User: The target is the ribonuclease P protein component from the Nitrospinae/Tectomicrobia group.

Target sequence: MRIRRGAEFALVLRKGRKRGNPLFTLHILRTEGAAVRLGVIASRGAGGAVQRNRAKRLLREAFRRLRPGLPPGLDMVAVAKRPLAEAGLSDVEGALRDALDRSGR

Starting antibody Fv: VH: QVQLVQSGAEVKKPGASVKVSCKAFGYTFTDYLMHWVRQAPGQGLEWVGWIVIFIGLTKYAQKFQGRVTMTRDTSISTAYMELSRLRSDDTAVYYCARDDDDVEYDVMAVWGQGTMVTVSS VL: DIQMTQSPSSVSASVGDRVTIACRASQDIFILLNWYQQRPGKAPQLLIYAADELHSGVPSRFSGSGSGTDFTLTINSLQPEDFATYYCQQIDDLPFTFGGGTKLEIK

Backbone model:
Amino acid sequence: MRIRRGAEFALVLRKGRKRGNPLFTLHILRTEGAAVRLGVIASRGAGGAVQRNRAKRLLREAFRRLRPGLPPGLDMVAVAKRPLAEAGLSDVEGALRDALDRSGR
Amino acid sequence: QVQLVQSGAEVKKPGASVKVSCKAFGYTFTDYLMHWVRQAPGQGLEWVGWIVIFIGLTKYAQKFQGRVTMTRDTSISTAYMELSRLRSDDTAVYYCARDDDDVEYDVMAVWGQGTMVTVSS
Amino acid sequence: DIQMTQSPSSVSASVGDRVTIACRASQDIFILLNWYQQRPGKAPQLLIYAADELHSGVPSRFSGSGSGTDFTLTINSLQPEDFATYYCQQIDDLPFTFGGGTKLEIK
Repeated sequence: MRIRRGAEFALVLRKGRKRGNPLFTLHILRTEGAAVRLGVIASRGAGGAVQRNRAKRLLREAFRRLRPGLPPGLDMVAVAKRPLAEAGLSDVEGALRDALDRSGR
Repeated sequence: QVQLVQSGAEVKKPGASVKVSCKAFGYTFTDYLMHWVRQAPGQGLEWVGWIVIFIGLTKYAQKFQGRVTMTRDTSISTAYMELSRLRSDDTAVYYCARDDDDVEYDVMAVWGQGTMVTVSS
Repeated sequence: DIQMTQSPSSVSASVGDRVTIACRASQDIFILLNWYQQRPGKAPQLLIYAADELHSGVPSRFSGSGSGTDFTLTINSLQPEDFATYYCQQIDDLPFTFGGGTKLEIK
């Protein structure tokens, strides 16, 4: 489940809680309703086009694996950092899980 | 307080290797990326590479590829840079520099004090 | 590699002066540029990232501007602690290259 609208991205970035790590920064906003959604931003600083597309795929696949265990009503935006495209999926999943675990505190 | 403390000065002969250490204090070592940067006497700064501490993923400037190895020991919160087949133009102060995990750009936010490596015959 | 050219290589100024330092990239790097300050005998310190974002704790007399290939660091009302060497660094492509530095000396 993806966030696709620019206004939705802007809201999460502006009002969401921020959790950083070397692979990405995660912004987390609680919402009403049941949906759990992820938007991914990979800008020029995250690498070339191949690297940015890979970064997006890694984050989206890691999210798909974790989503069943998440509470309802979450909108999230991950902002990719340069090392992400070179990481393994299990490392990205671990980083995403850690960021999500810390947000409950 | 966040601090990076590097190993002491080294004097080496051409062809030898050097391994510089960078011990982290005051933060969760595995949460960050570490850069290495060098500065020849009286000269500017030169990026050597980085290591993602948690997973050990490295990237080196092409000119050092094949001569540099960056590692870490998470049990003692220490990063290492080893440079082999030393030449006189490798004489420099070598810095470790930590990123900022909340900044979405590549930055070198916290620096070690530097380690002077002198290569002379 | 992306080459970064700083000018001037040195500048003499007095406390209270306004100083500008230029940095030019050999290709378009968008806003992907940092500035560092290095006092004599010390490690560099981050001043500005992404062309114009002040790093935490940096005095507001420092400002950055520019995009593309031409960037400027400005120090308003120079203080004694500002006498140092300043480096720009591009972060658009590896290796992350630095400018040659600008030494700011007391007049």

Reply: Every structure and outcome here comes from computational prediction, and none from a laboratory measurement.

User: Round 1 is HC Asp102→Tyr, numbering sequentially along each chain, with HC and LC marking the antibody's heavy and light chains. What happens?

Reply: HC Asp102, in CDR-H3, makes a backbone hydrogen bond to target Lys18. The mutation is predicted to weaken binding greatly, so the starting design remains the parent, the best variant so far. No reliable bound arrangement emerges, perhaps because the large ring does not fit here.

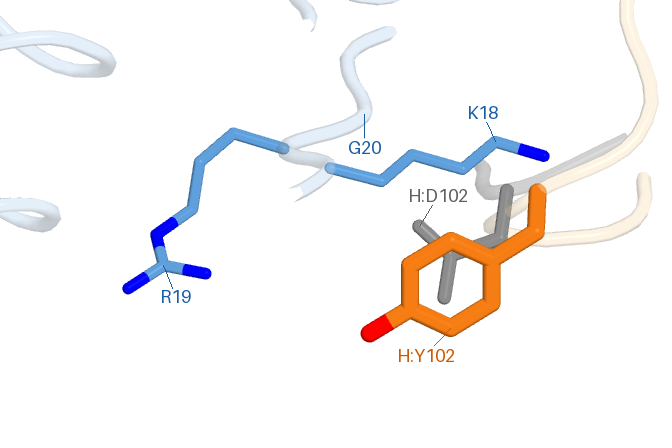
HC Asp102→Tyr, with the old side chain in gray, the new one in orange, and target Lys18, Arg19 and Gly20 in blue. Only one of the repeated predictions is pictured each time, with dashes for its possible hydrogen bonds; the description keeps to bonds found in a majority of the models.

User: What about HC Asp101→Asn in round 2?

Reply: The aspartate rests against target Gly20 and has a backbone hydrogen bond to target Lys81. Computed binding goes up, and this becomes the parent. Asparagine keeps those contacts and adds target Asn21. HC Leu33 also meets target Pro22, and HC Val103 gains a backbone hydrogen bond to target Lys81. A neutral amide of similar size probably suits the uncharged stretch around target Gly20 better than a carboxylate.

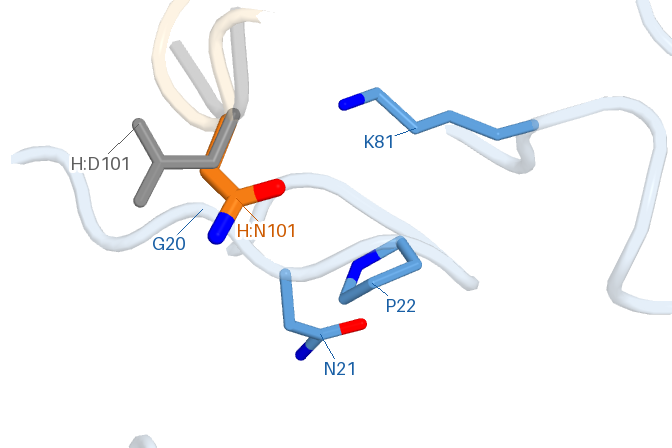
HC Asp101→Asn beside target Gly20, Asn21, Pro22 and Lys81.

User: Round 3 is HC Asn101→Thr. How does it compare?

Reply: The asparagine touches target Gly20 and Asn21, with a backbone hydrogen bond to Lys81. The predicted effect is negative, so asparagine stays. Threonine adds target Pro22, while the bond to Lys81 passes to HC Asp100. Branching close to the backbone may shift the loop unfavorably.

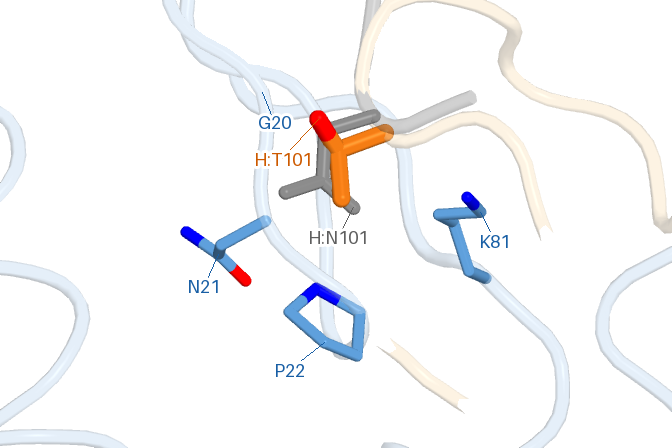
HC Asn101→Thr with target Gly20, Asn21, Pro22 and Lys81.

User: And round 4, LC Phe30→Asp?

Reply: This CDR-L1 phenylalanine lies against Arg44 in a target helix. The mutation is predicted to be helpful and is carried forward. Aspartate touches the same arginine. No salt bridge appears between them, but a negative charge plausibly complements that positive side chain.

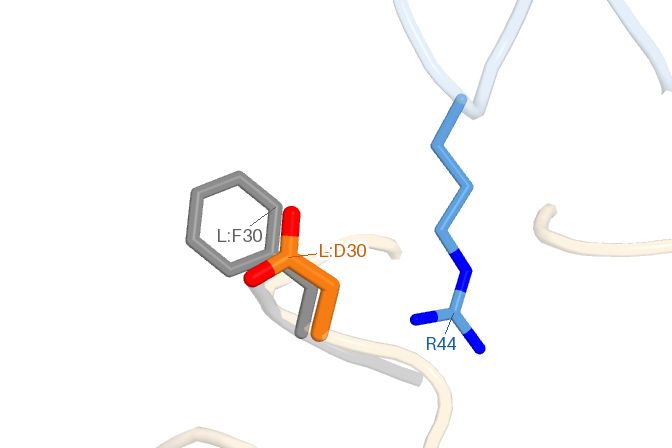
LC Phe30→Asp next to target Arg44.

User: What does HC Glu104→Leu do in round 5?

Reply: In the parent, this CDR-H3 glutamate sits on the target's strand residues Thr25 and Val79. Computed binding goes down, and the mutation is dropped. Leucine keeps target Val79 but loses Thr25, suggesting that its shape fits this surface less well.

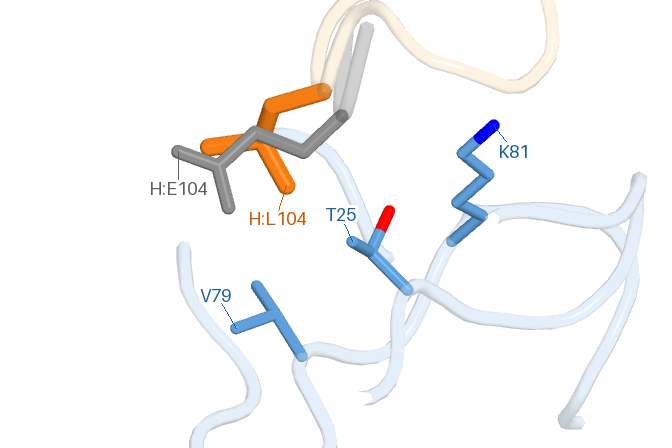
HC Glu104→Leu near target Thr25, Val79 and Lys81.

User: Round 6 is HC Glu104→Val. What is predicted?

Reply: The glutamate again starts against target Thr25 and Val79. Valine is predicted to be tolerated, with no clear gain, so the parent stays. It holds both contacts, although LC Asp92 stops packing against target Arg44. The position apparently does not require a charge.

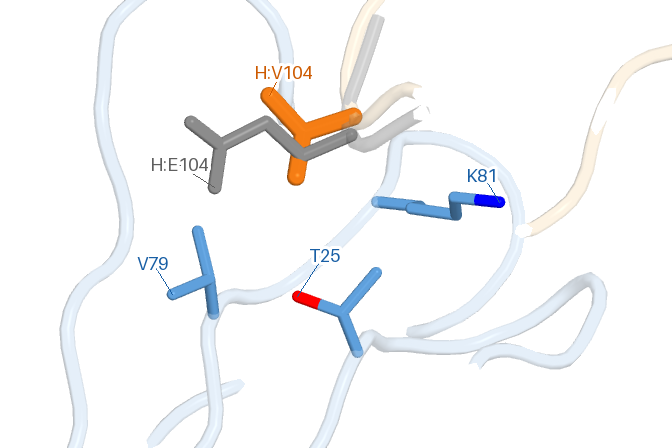
HC Glu104→Val near target Thr25, Val79 and Lys81.

User: Round 7 repeats HC Asn101→Thr, now with LC Asp30 present. How does it fare?

Reply: The asparagine still contacts target Gly20, Asn21 and Lys81. Threonine is predicted to be harmful here too and is set aside. It reaches target Pro22 but loses the backbone bond to Lys81. HC Asp99 gains a salt bridge to that lysine, while target Arg82 loses its salt bridge with HC Asp106 and its backbone hydrogen bond with LC Ile91. A poorer loop fit may disturb the neighboring contacts.

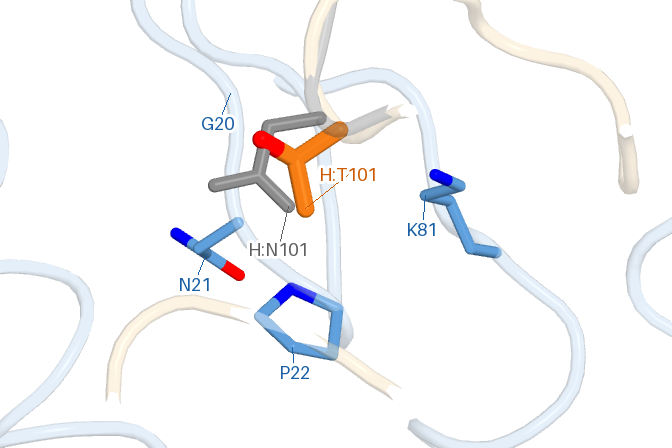
HC Asn101→Thr among target Gly20, Asn21, Pro22 and Lys81.

User: What about round 8, HC Leu57→His + LC Leu94→Tyr?

Reply: HC Leu57 in CDR-H2 touches target Glu86, and LC Leu94 in CDR-L3 touches target Arg82. The pair is predicted to be severely damaging, so the parent stands. Histidine hydrogen-bonds to the backbone of target Glu86 and meets Ala87, while tyrosine stays against target Arg82. Other contacts come and go, including a lost backbone bond between HC Asn101 and target Lys81. These shifts do not explain so large a drop, and this round cannot separate the mutations.

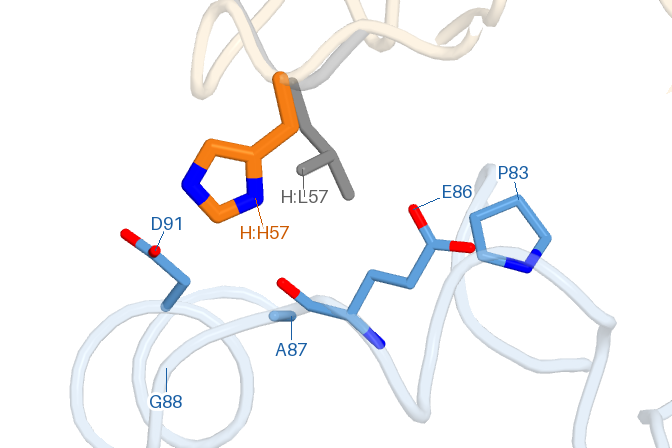
HC Leu57→His with target Pro83, Glu86, Ala87, Gly88 and Asp91.

User: Round 9 is HC Val103→Ile. What follows?

Reply: This CDR-H3 valine has a backbone hydrogen bond to target Lys81. Computed binding is about the same, and valine is retained. Isoleucine only grazes the lysine, so its extra carbon seems to offer nothing useful.

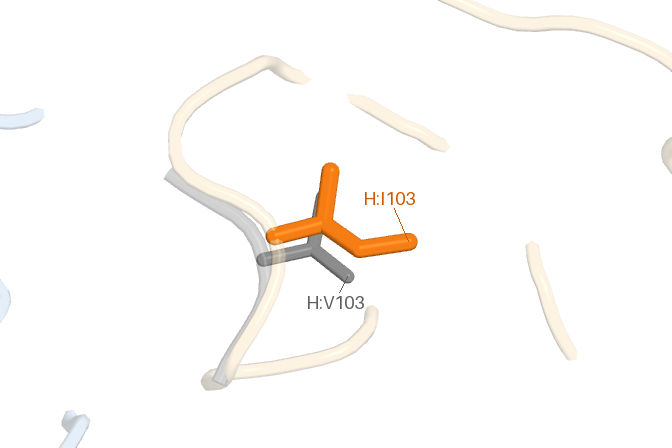
HC Val103→Ile, with no target residue close enough to be drawn.

User: And HC Phe54→Asn + LC Leu94→Asp in round 10?

Reply: HC Phe54 in CDR-H2 has no lasting contact with the target, whereas LC Leu94 leans on target Arg82. Together the mutations are predicted to weaken binding, and neither is kept. Neither new residue engages the target steadily, and target Lys81 trades its backbone bond with HC Asn101 for a salt bridge with HC Asp99. Lost packing against the arginine could be the cost, though either mutation may contribute.

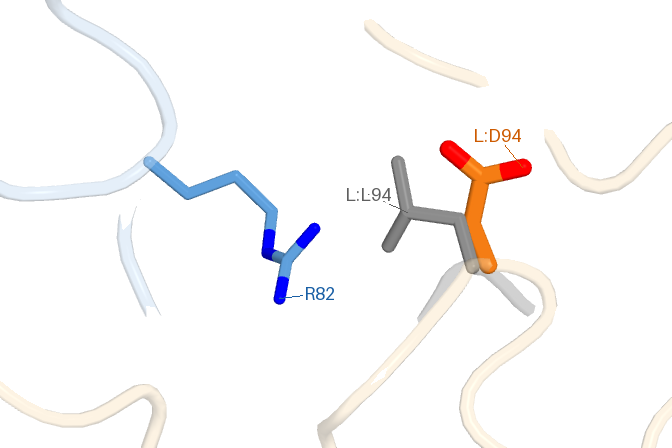
LC Leu94→Asp beside target Arg82.

User: How does round 11, HC Asp102→Ser, turn out?

Reply: The aspartate has its backbone bond to target Lys18 and also hydrogen-bonds to the backbone of target Gly20. Serine is predicted to be harmless but no better, leaving the parent unchanged. It keeps only the Lys18 bond, and target Lys81 switches partners as in round 10. Given the tyrosine result, small size probably matters more here than charge.

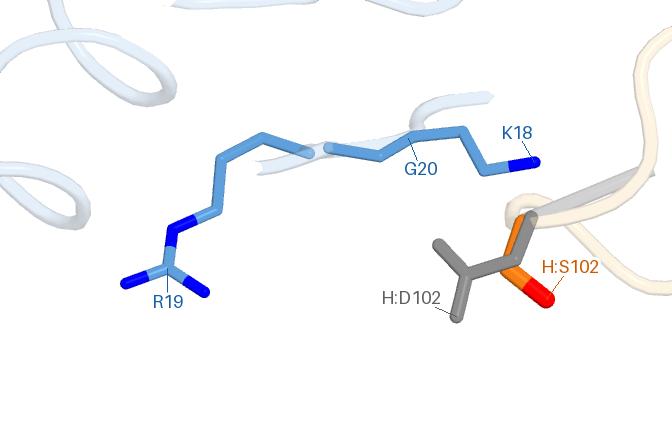
HC Asp102→Ser alongside target Lys18, Arg19 and Gly20.

User: Round 12 combines HC Phe54→Val + HC Asn101→Leu. What happens?

Reply: The phenylalanine lacks a steady target partner, while the asparagine contacts target Gly20, Asn21 and Lys81. Computed binding goes down sharply, and the pair is discarded. The modelled complex is too uncertain to read contacts from. Leucine may suit the asparagine's site poorly, but its effect is not isolated.

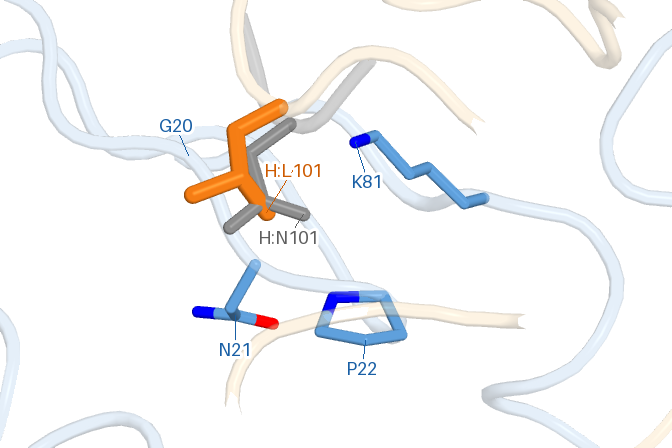
HC Asn101→Leu with target Gly20, Asn21, Pro22 and Lys81.

User: What about HC Asp106→Phe in round 13?

Reply: This CDR-H3 aspartate forms a salt bridge with target Arg82. The predicted effect is negative, so it stays. Phenylalanine lies against target Arg82 and Pro83, and LC Asp93 takes up a salt bridge to the arginine. HC Asn101 and LC Ile91 lose their backbone bonds to the target, and LC Asp92 loses its packing against target Arg44. The bulky ring may unsettle this polar network.

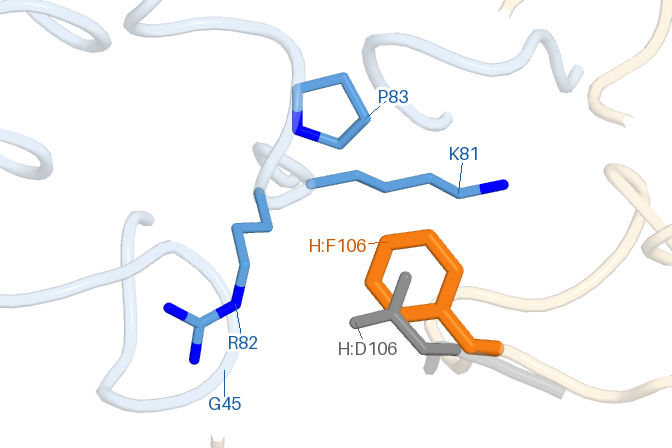
HC Asp106→Phe near target Gly45, Lys81, Arg82 and Pro83.

User: And round 14, HC Ile55→Phe?

Reply: This CDR-H2 isoleucine touches Asp91 in a target helix. The mutation is predicted to be very harmful and is not kept. Phenylalanine retains that contact and adds target Leu23, while HC Leu57 reaches target Ala87. The contacts do not account for the loss, though the ring may be too large to sit comfortably.

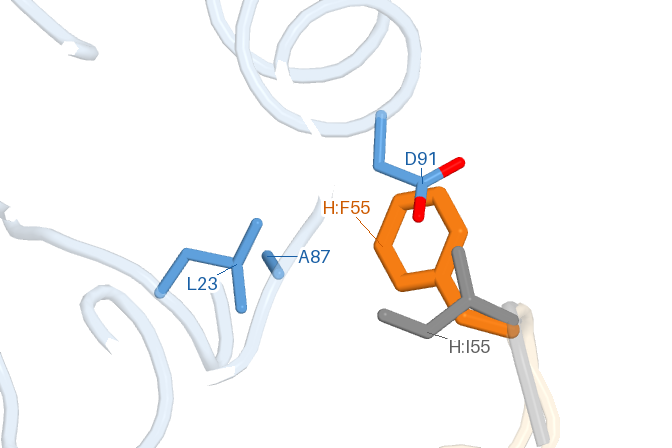
HC Ile55→Phe beside target Leu23, Ala87 and Asp91.

User: Round 15 is HC Glu104→Val + LC Leu94→Tyr. How does that compare?

Reply: The glutamate rests on target Thr25 and Val79, and the leucine on target Arg82. The pair is predicted to strengthen binding and becomes the parent. Both new residues keep those partners. HC Leu33, HC Trp50 and HC Leu57 gain contacts with target Pro83, Glu86 and Ala87, respectively. HC Val52 leaves target Pro83, HC Asn101 loses its backbone bond to target Lys81, and LC Asp92 stops packing against target Arg44.

Valine alone is neutral in round 6, so the gain probably involves tyrosine, by itself or together with valine. Its ring could offer the arginine a broader surface. That also casts suspicion on HC His57 in round 8.

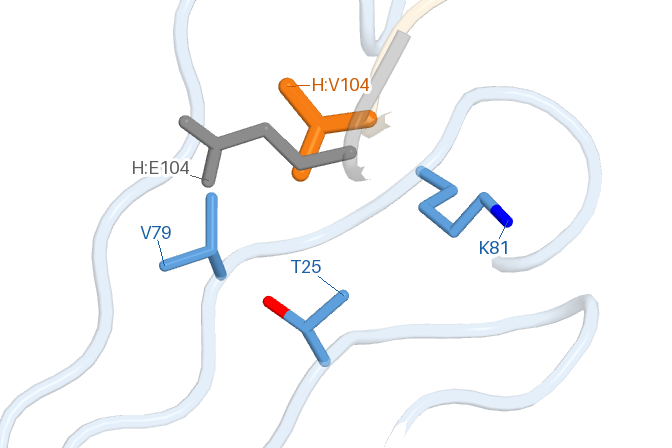
HC Glu104→Val with target Thr25, Val79 and Lys81.

User: What does HC Asp106→Gln do in round 16?

Reply: The aspartate both presses against target Arg82 and forms a salt bridge with it. Glutamine is predicted to be tolerated without improvement, so the parent stays. It touches target Arg82 and Pro83. The arginine gains a salt bridge with LC Asp93 but loses backbone bonds with LC Ile91 and LC Asp92. Target Lys81 swaps its salt bridge with HC Asp99 for backbone bonds with HC Asp100 and HC Asn101. These exchanges may balance, with a flexible polar side chain fitting more easily than phenylalanine.

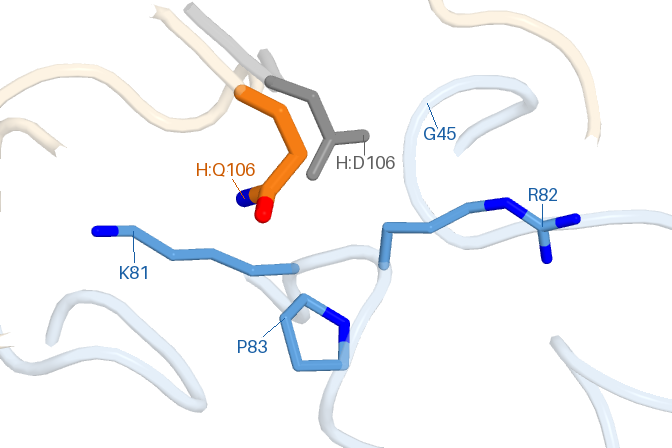
HC Asp106→Gln near target Gly45, Lys81, Arg82 and Pro83.

User: Which variant ranks highest overall?

Reply: The round 15 variant does, with predicted binding far stronger than at the start. It carries HC Asp101→Asn + HC Glu104→Val + LC Phe30→Asp + LC Leu94→Tyr.

Final sequence: VH: QVQLVQSGAEVKKPGASVKVSCKAFGYTFTDYLMHWVRQAPGQGLEWVGWIVIFIGLTKYAQKFQGRVTMTRDTSISTAYMELSRLRSDDTAVYYCARDDNDVVYDVMAVWGQGTMVTVSS VL: DIQMTQSPSSVSASVGDRVTIACRASQDIDILLNWYQQRPGKAPQLLIYAADELHSGVPSRFSGSGSGTDFTLTINSLQPEDFATYYCQQIDDYPFTFGGGTKLEIK

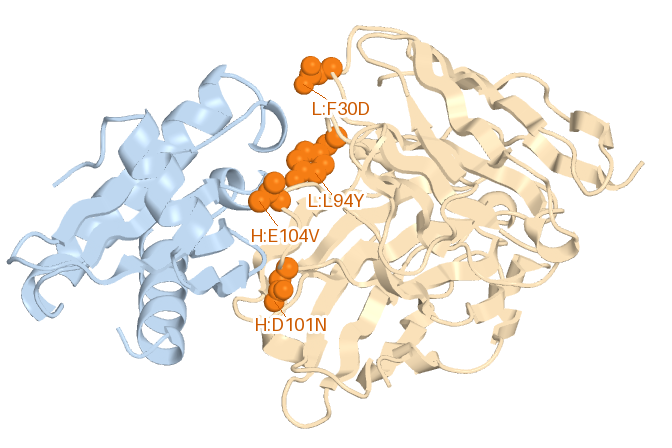
The whole final complex, with the target in pale blue, the antibody in pale orange, and side chains that differ from the start as orange spheres.

User: What does this target want from a binder?

Reply: The predictions favor acidic partners and close packing around its basic residues. Target Arg44 meets LC Asp30, LC Leu32 and LC Asp92, and target Lys81 pairs with HC Asp99. Target Arg82 is held by HC Asp106, the rings of LC Tyr94 and LC Phe96, and backbone bonds with CDR-L3.

Along the target's strands, they favor asparagine at HC 101, a small polar residue at HC 102, and valine or glutamate at HC 104 to cover target Thr25 and Val79. Against the helical residues Glu86 and Asp91 of the target, the best variant keeps aliphatic HC Leu57 and HC Ile55, with HC Lys59 supplying a salt bridge to Glu86.

They argue against large rings at HC 55, HC 102 and HC 106, threonine at HC 101 and leucine at HC 104. HC His57, HC Leu101 and LC Asp94 are suspect too, although each appears only in a pair. Added contacts alone do not reliably raise computed binding, so the predictions favor matching each side chain's size and polarity to its site.